# Mutating a minibinder against a bacterial KH type-2 domain-containing protein

The target is a bacterial KH type-2 domain-containing protein.

Target sequence: MSHISKIELEVKDLGILGQACAVLGLQLIKDRKTFRWYGKEADCDHCIKVPGADYEIGVIRNRHCYELSCDFYDRNLEKVIGPKGGLLKQAYAVARTRIEARKKGYSVFEQKTDEGIRLHVRIS

Starting binder sequence: NVVEKSEYIFEKPNAIFRVKVEYLKDGKIRVEYYFKYIDKNGKVYEKSGKILLEDNQQRLKFAFAAMDLFASL

Modelled complex:
């Protein structure tokens, strides 16, 4: 049954979210105030467009963070971001870890592998 | 089933810490890790393990703590 639900991901930084979106080929559109689902629109603060899907992801400000919401009834949306948004959660976590390692001055490089992403962090 | 995999390899001249992370279809996260450290006397310390994490916040906390601890060796 079609309904909007939250992706269990707490986003503190839209820039990092944008990097995660780029990894998956998604487009973060800042200040777009509606997102599409089930032939209609719902309110948000920003929107993520998902290539190949009819439904979009709403980015909603909540106190000091952003929450993501979408309707997983669109199978093309779920295919791109994974069940419960798992692929988007992973991309965000990798981006956060890459940035943290770089802030600490470590050498970081990222590889795409057959099954995913490898982040190589050299600490000298 | 596994939805996506990622891996962190933390390296320094005398130690390696390999962390494999698997996102599962139910939203949980499986971590398999391997750690090896050689001290100044040449003594080898090795450990491996498996952890099931509940969400992305726990994954980030684990990764940051592991990186900080590893850097302190």
């Amino acid at each position: 049954m079609s309904h909007i639900s939250k992706i269990e991901l707490e986003v503190k930084d839209l820039g990092i979210l944008g990097q995660a979106c780029a990894v998956l080929g998604l487009q973060l559109i800042k200040d777009r105030k509606t997102f599409r689902w089930y032939g209609k629109e719902a309110d948000c603060d920003h929107c993520i467009k998902v290539p190949g899907a009819d439904y979009e992801i709403g980015v909603i400000r909540n106190r000091h963070c952003y929450e993501l919401s979408c309707d997983f009834y669109d199978r093309n949306l779920e295919k791109v971001i994974g069940p419960k948004g798992g692929l988007l959660k992973q991309a965000y976590a990798v981006a956060r870890t890459r940035i943290e390692a770089r802030k600490k001055g470590y050498s970081v490089f990222e590889q795409k592998t057959d099954e995913g992403i490898r982040l190589h962090v050299r600490i000298s | 089933n596994v939805v996506e995999k990622s891996e962190y390899i933390f390296e320094k001249p005398n130690a390696i810490f390999r962390v494999k992370v698997e996102y599962l279809k139910d939203g949980k996260i499986r971590v398999e890790y391997y750690f090896k450290y050689i001290d100044k006397n040449g003594k080898v310390y090795e450990k491996s393990g498996k952890i099931l994490l509940e969400d992305n916040q726990q994954r980030l906390k684990f990764a940051f703590a592991a990186m900080d601890l590893f850097a302190s060796l």

All structures and outcomes here are computed predictions, untested by experiment.

1. The first mutation is R59G, in the binder's helix, where arginine rests against target Q90 and A93. From what the model says, R59G likely has little effect on binding. Glycine makes no lasting contact, while binder L60 picks up target Y92, so the arginine seems to offer little net benefit. The starting design remains the incumbent, the best so far and the base for the next step.

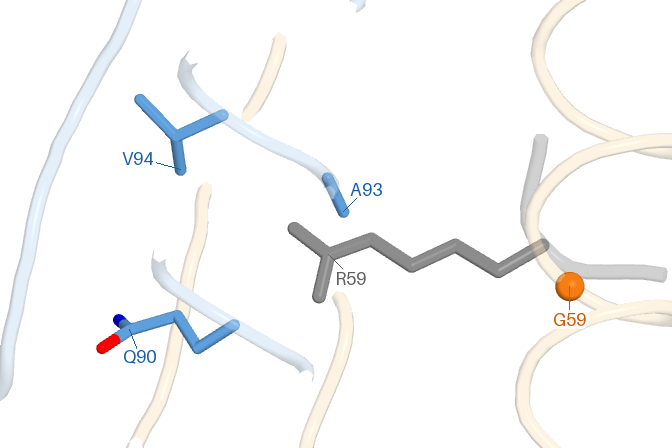
R59G near target Q90, A93 and V94, with the old side chain gray, the new one orange and target residues blue. In every panel, a dashed line is a polar contact in that particular model; the text goes by what most predictions agree on, which may be fewer bonds.

2. E4M replaces a first-strand glutamate that touches target L87 and hydrogen-bonds to Q90. Predicted affinity is maintained, and the incumbent stays. Methionine lies against both residues and reaches target G116. Binder S6 takes over hydrogen bonding to Q90, which may offset the lost bond.

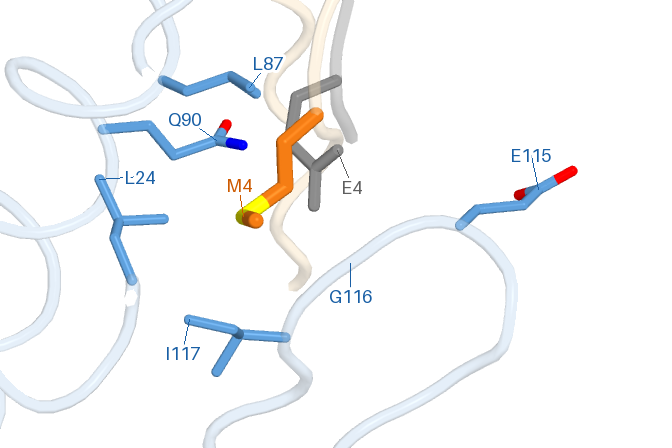
E4M among target L87, Q90, G116 and I117.

3. Q57R changes a helix glutamine that only grazes target E10. Were the binder to take on Q57R, the expected result would be no real change in binding, so it is not kept. Arginine forms a salt bridge with E10, but such pairs often gain little over their interactions with water.

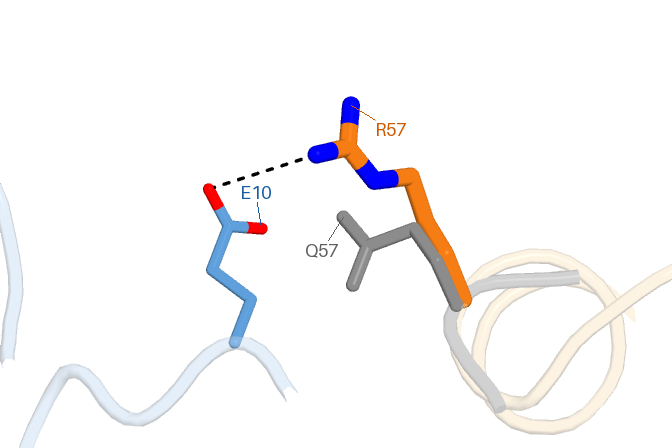
Q57R beside target E10.

4. K25Y puts a ring in a binder loop, where lysine skims target P83 and K84. Bearing K25Y, the binder is predicted to bind about as strongly as before. Tyrosine settles against P83, a contact perhaps too peripheral to matter. Lysine stays.

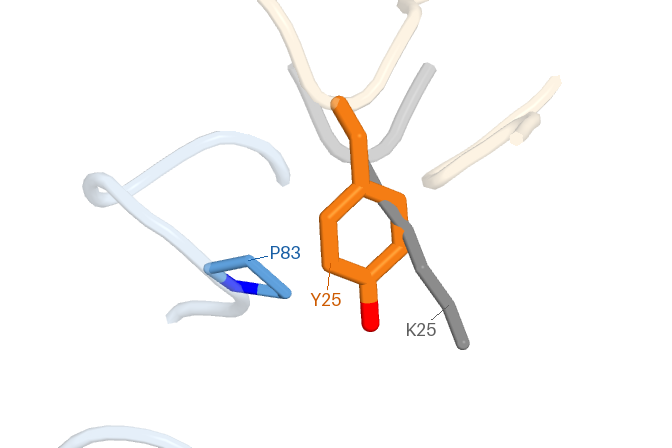
K25Y beside target P83.

5. E54K reverses the charge of a binder loop residue with no persistent target contact. The model suggests that binding is likely unaffected, and the incumbent stands. Lysine also stays clear of the target, which probably explains the tolerance, although binder R59 gains a hydrogen bond to target Q90.

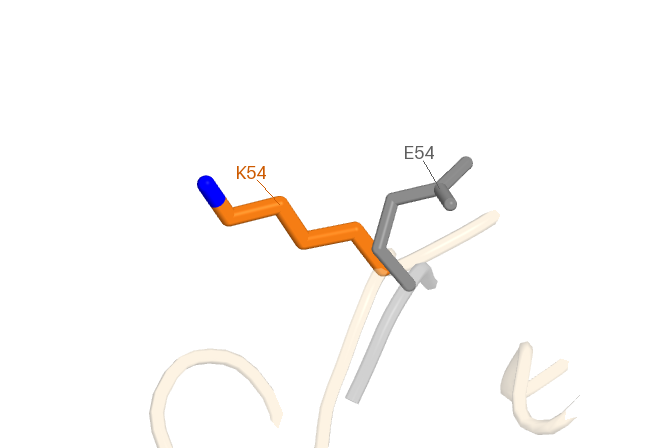
E54K, with no target residue close enough to draw.

6. E4K reverses the charge of the binder glutamate that contacts target L87 and Q90. Computed affinity holds level, and glutamate is retained. Lysine keeps only L87, while binder S6 gains a backbone hydrogen bond to Q90. Since glutamate, methionine and lysine fare alike, a long side chain reaching L87 may be enough.

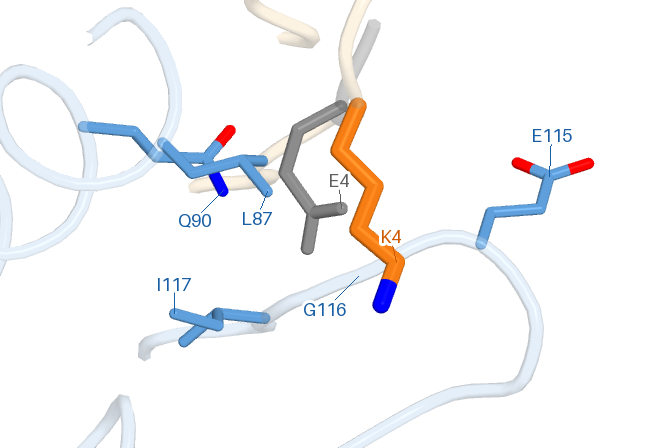
E4K among target L87, Q90 and E115.

7. Y23L removes a second-strand ring that lies against target G86 and K89. With this mutation, the binder would be expected to bind much as before, so tyrosine stays. Leucine holds G86 and trades K89 for target L87, plausibly an even exchange of nonpolar contact.

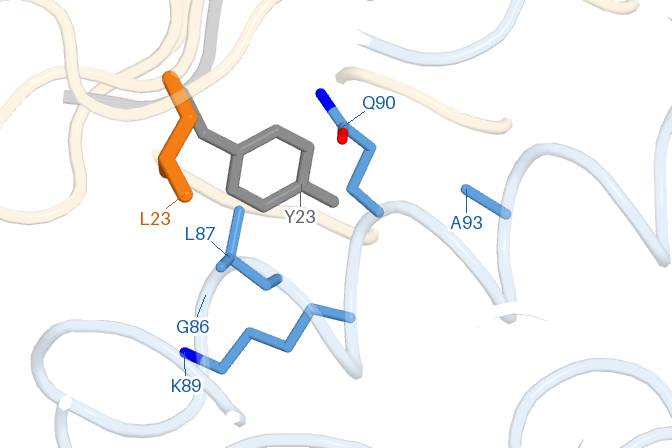
Y23L near target G86, L87 and K89.

8. V3Y enlarges a first-strand valine that sits against target P83 and L87. Carrying V3Y, the binder has essentially unchanged predicted affinity, and the incumbent holds. Tyrosine meets the same partners, while binder E4 loses its packing against target Q90. The extra bulk appears to find nothing useful to fill.

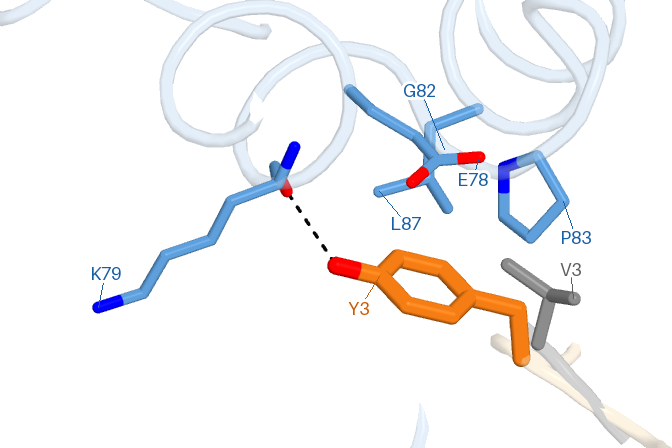
V3Y near target G82, P83 and L87.

9. M67F exchanges a helix methionine nestled against target E100, A101 and Y106 for phenylalanine. From what the model says, M67F likely diminishes binding greatly, and it is dropped. The binder can no longer be placed reliably on the target, so there are no new contacts to interpret. A rigid ring may not fit where flexible methionine does.

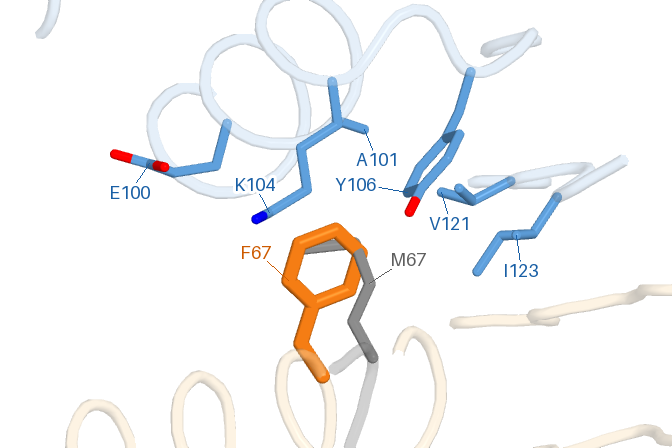
M67F among target E100, A101, K104 and Y106.

10. D55T alters a loop aspartate just before the binder's helix that has no stable contact with the target. Predicted affinity improves, and this variant becomes the incumbent. Threonine leans on target E8, and neighbouring binder N56 gains a backbone hydrogen bond to E8. Elsewhere, binder S6 bonds to target Q90 and binder K25 meets target P83, while binder M67 leaves target E100. Removing a negative charge probably lets the loop approach the acidic E8.

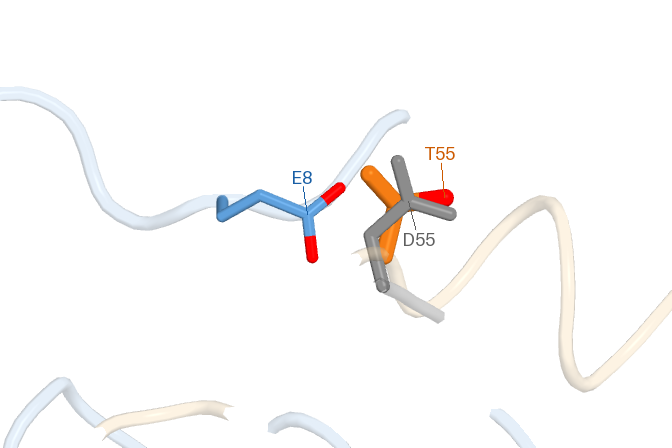
D55T beside target E8.

11. I9L reshapes a first-strand residue whose side chain touches target R118 and H120 and whose backbone pairs with target L119 and V121. Were the binder to adopt I9L, modelled binding would hardly change, so isoleucine stays. Leucine loses R118 but keeps H120 and the backbone hydrogen bonds, suggesting that strand pairing matters more than exact side-chain shape.

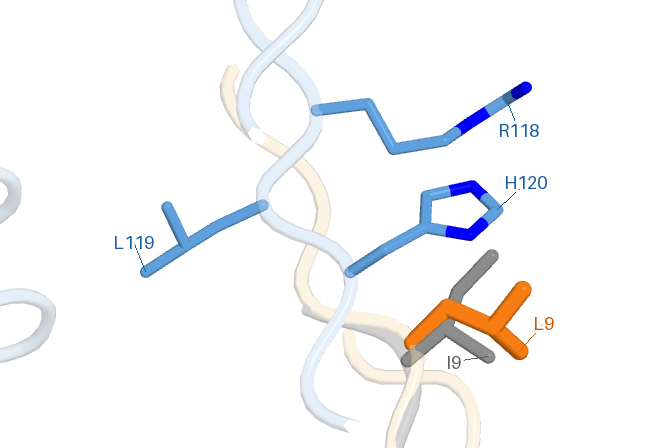
I9L alongside target R118, L119 and H120.

12. Y23F removes the hydroxyl from the binder tyrosine, which now contacts target G86, K89 and Q90. Bearing Y23F, the binder is predicted to bind less strongly, and the mutation is rejected. Phenylalanine loses Q90, binder K5 and S6 lose hydrogen bonds to it, and binder E11 loses its salt bridge to target R122. The hydroxyl may help organize the area around Q90. Yet leucine also lacks it and is tolerated in step 7, so the cost may depend on the ring or on the D55T background.

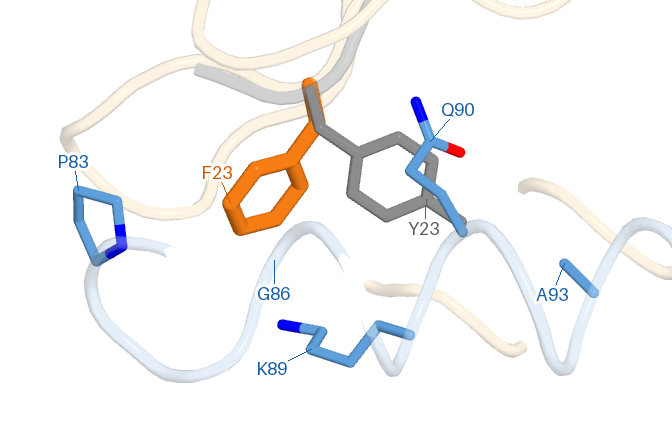
Y23F near target G86, K89 and Q90.

13. A71S adds a hydroxyl to an alanine late in the binder's helix that touches target I123. According to the model, A71S likely weakens binding, so alanine stays. Serine gives up I123 and only brushes target Y106, and binder K5 loses its backbone bond to target Q90. A polar group probably suits this nonpolar patch poorly, and serine also favors helices less than alanine does.

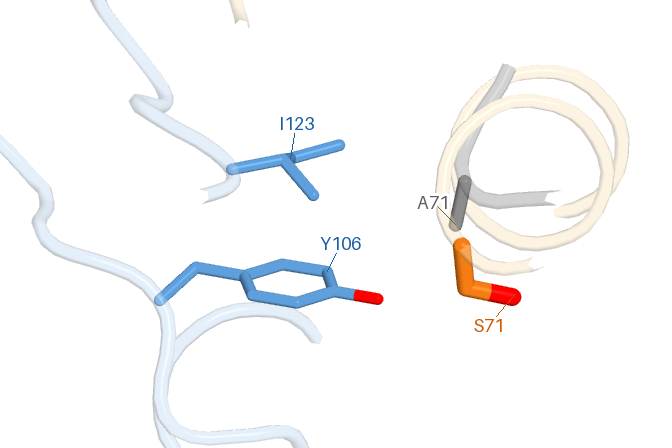
A71S near target Y106 and I123.

14. E7V replaces a first-strand glutamate that forms a salt bridge with target R118 and backbone hydrogen bonds with target I117 and L119. Modelled affinity is maintained, leaving the incumbent in place. Valine loses the salt bridge but preserves the backbone pairing. Its preference for strands may compensate, or the bridge may contribute little.

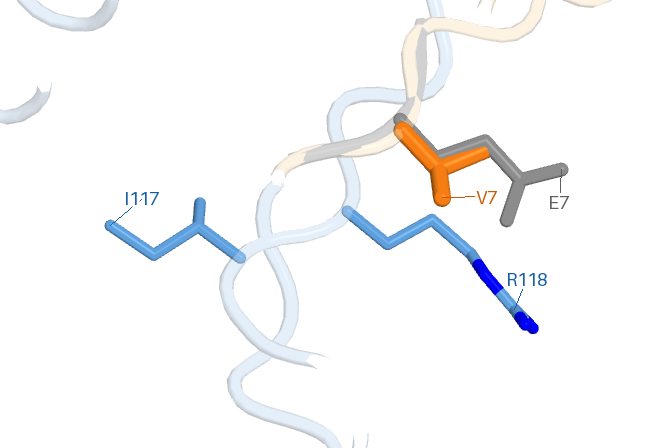
E7V alongside target I117 and R118.

15. R59L puts leucine in place of the helix arginine, which in the incumbent touches target A93. Were the binder to take on R59L, the predicted result would be a large improvement in binding, and it joins D55T in the incumbent. Leucine itself only grazes A93, binder Y8 gains contact with target V94, and some contacts elsewhere lapse, so contacts alone do not explain the size of the gain. Since glycine brings no benefit in step 1, removing arginine seems insufficient. A nonpolar, helix-favoring residue may help the helix and strand settle on the target.

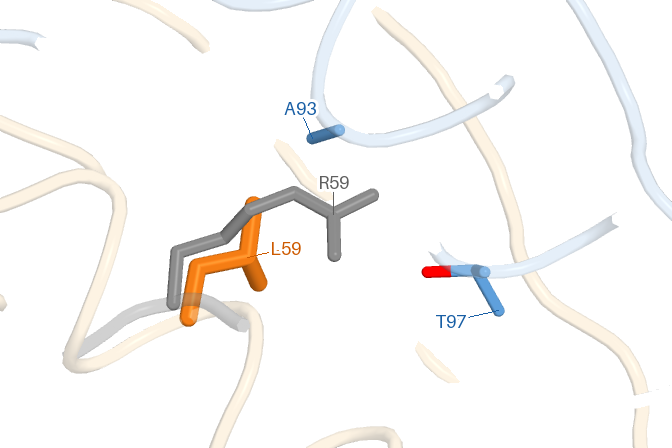
R59L near target A93 and T97.

16. L59G strips away that leucine side chain, which lightly touches target A93. With L59G, the binder is expected to bind less strongly, so leucine stays. Glycine has no lasting target contact, and a salt bridge regained between binder K5 and target E115 does not make up the difference. This fits the idea that leucine supplies useful bulk or helix stability.

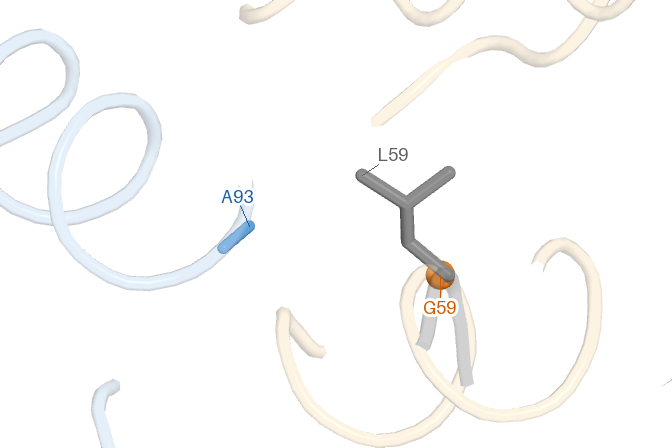
L59G beside target A93.

17. L60D puts a charge where a helix leucine lies against target A93 and R96. The model indicates that L60D likely diminishes binding, and it is set aside. Aspartate forms a salt bridge with R96 but leaves A93, and binder T55 and N56 lose their hold on target E8. The charge pair apparently cannot replace the nonpolar packing.

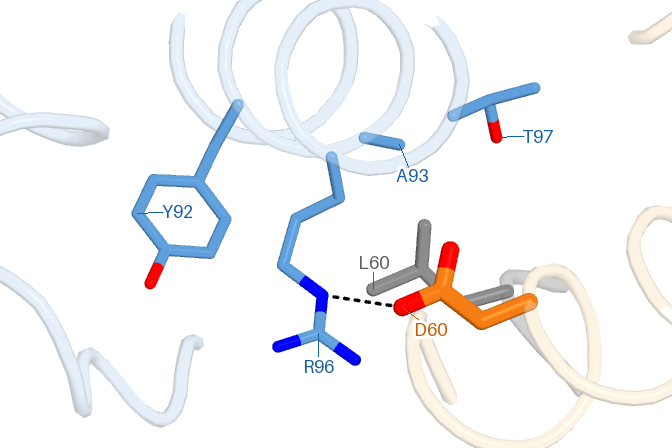
L60D among target Y92, A93, R96 and T97.

18. N56L replaces a helix asparagine that touches target L9 and K89, hydrogen-bonds to the K89 backbone, and bonds through its own backbone to target E8. Predicted affinity stays about the same, and asparagine is retained. Leucine keeps the E8 bond and the K89 packing, losing L9 and the K89 bond while gaining target A93. Added nonpolar contact may balance the losses.

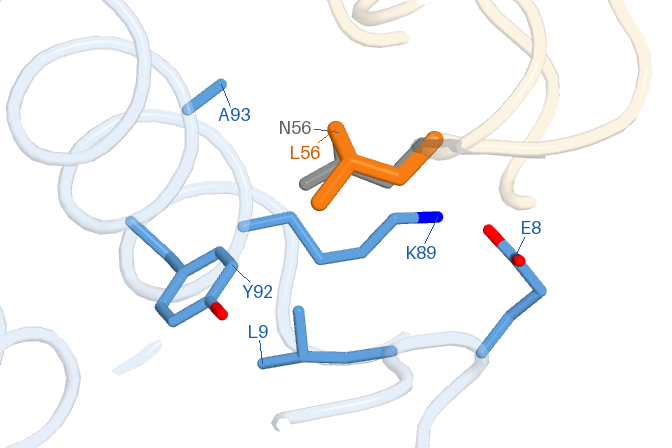
N56L among target E8, L9, K89 and A93.

The best design overall carries D55T and R59L. It ranks far above the start in predicted binding, and its interface is modelled with confidence.

Final binder sequence: NVVEKSEYIFEKPNAIFRVKVEYLKDGKIRVEYYFKYIDKNGKVYEKSGKILLETNQQLLKFAFAAMDLFASL

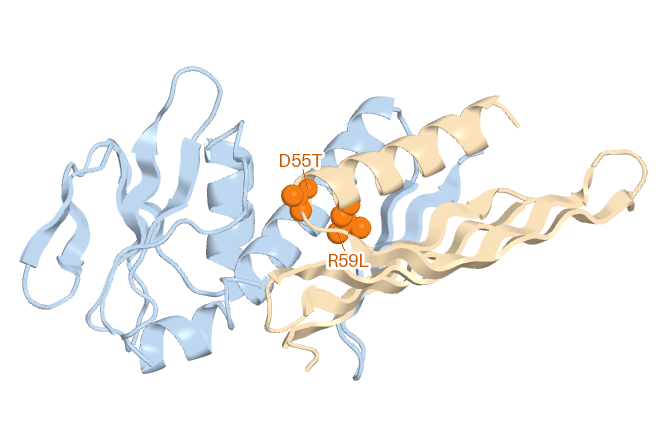
The final complex, with the target pale blue, the binder pale orange, and binder T55 and L59 as orange spheres.

The predictions favor a binder whose first strand pairs with target I117 to I123 through the backbones of K5, E7, I9 and E11, while binder Y8 lies against target V94, T97 and L119. Binder positions 3, 4, 7 and 9 tolerate the replacements tried. On the second strand, tyrosine is preferred to phenylalanine at 23, with leucine tolerated in the starting design.

The binder's helix carries much of the remaining interface through L60, F64, M67 and F70, with binder D68 pairing with target K104. Here the predictions favor leucine at 59 and 60, flexible methionine at 67 and small, nonpolar alanine at 71, along with neutral threonine at loop position 55 beside target E8. They disfavor aspartate at 55 or 60, arginine or glycine at 59, serine at 71 and especially phenylalanine at 67. New salt bridges from binder positions 57 and 60 bring no predicted gain, so nonpolar fit along the helix appears to be the higher priority.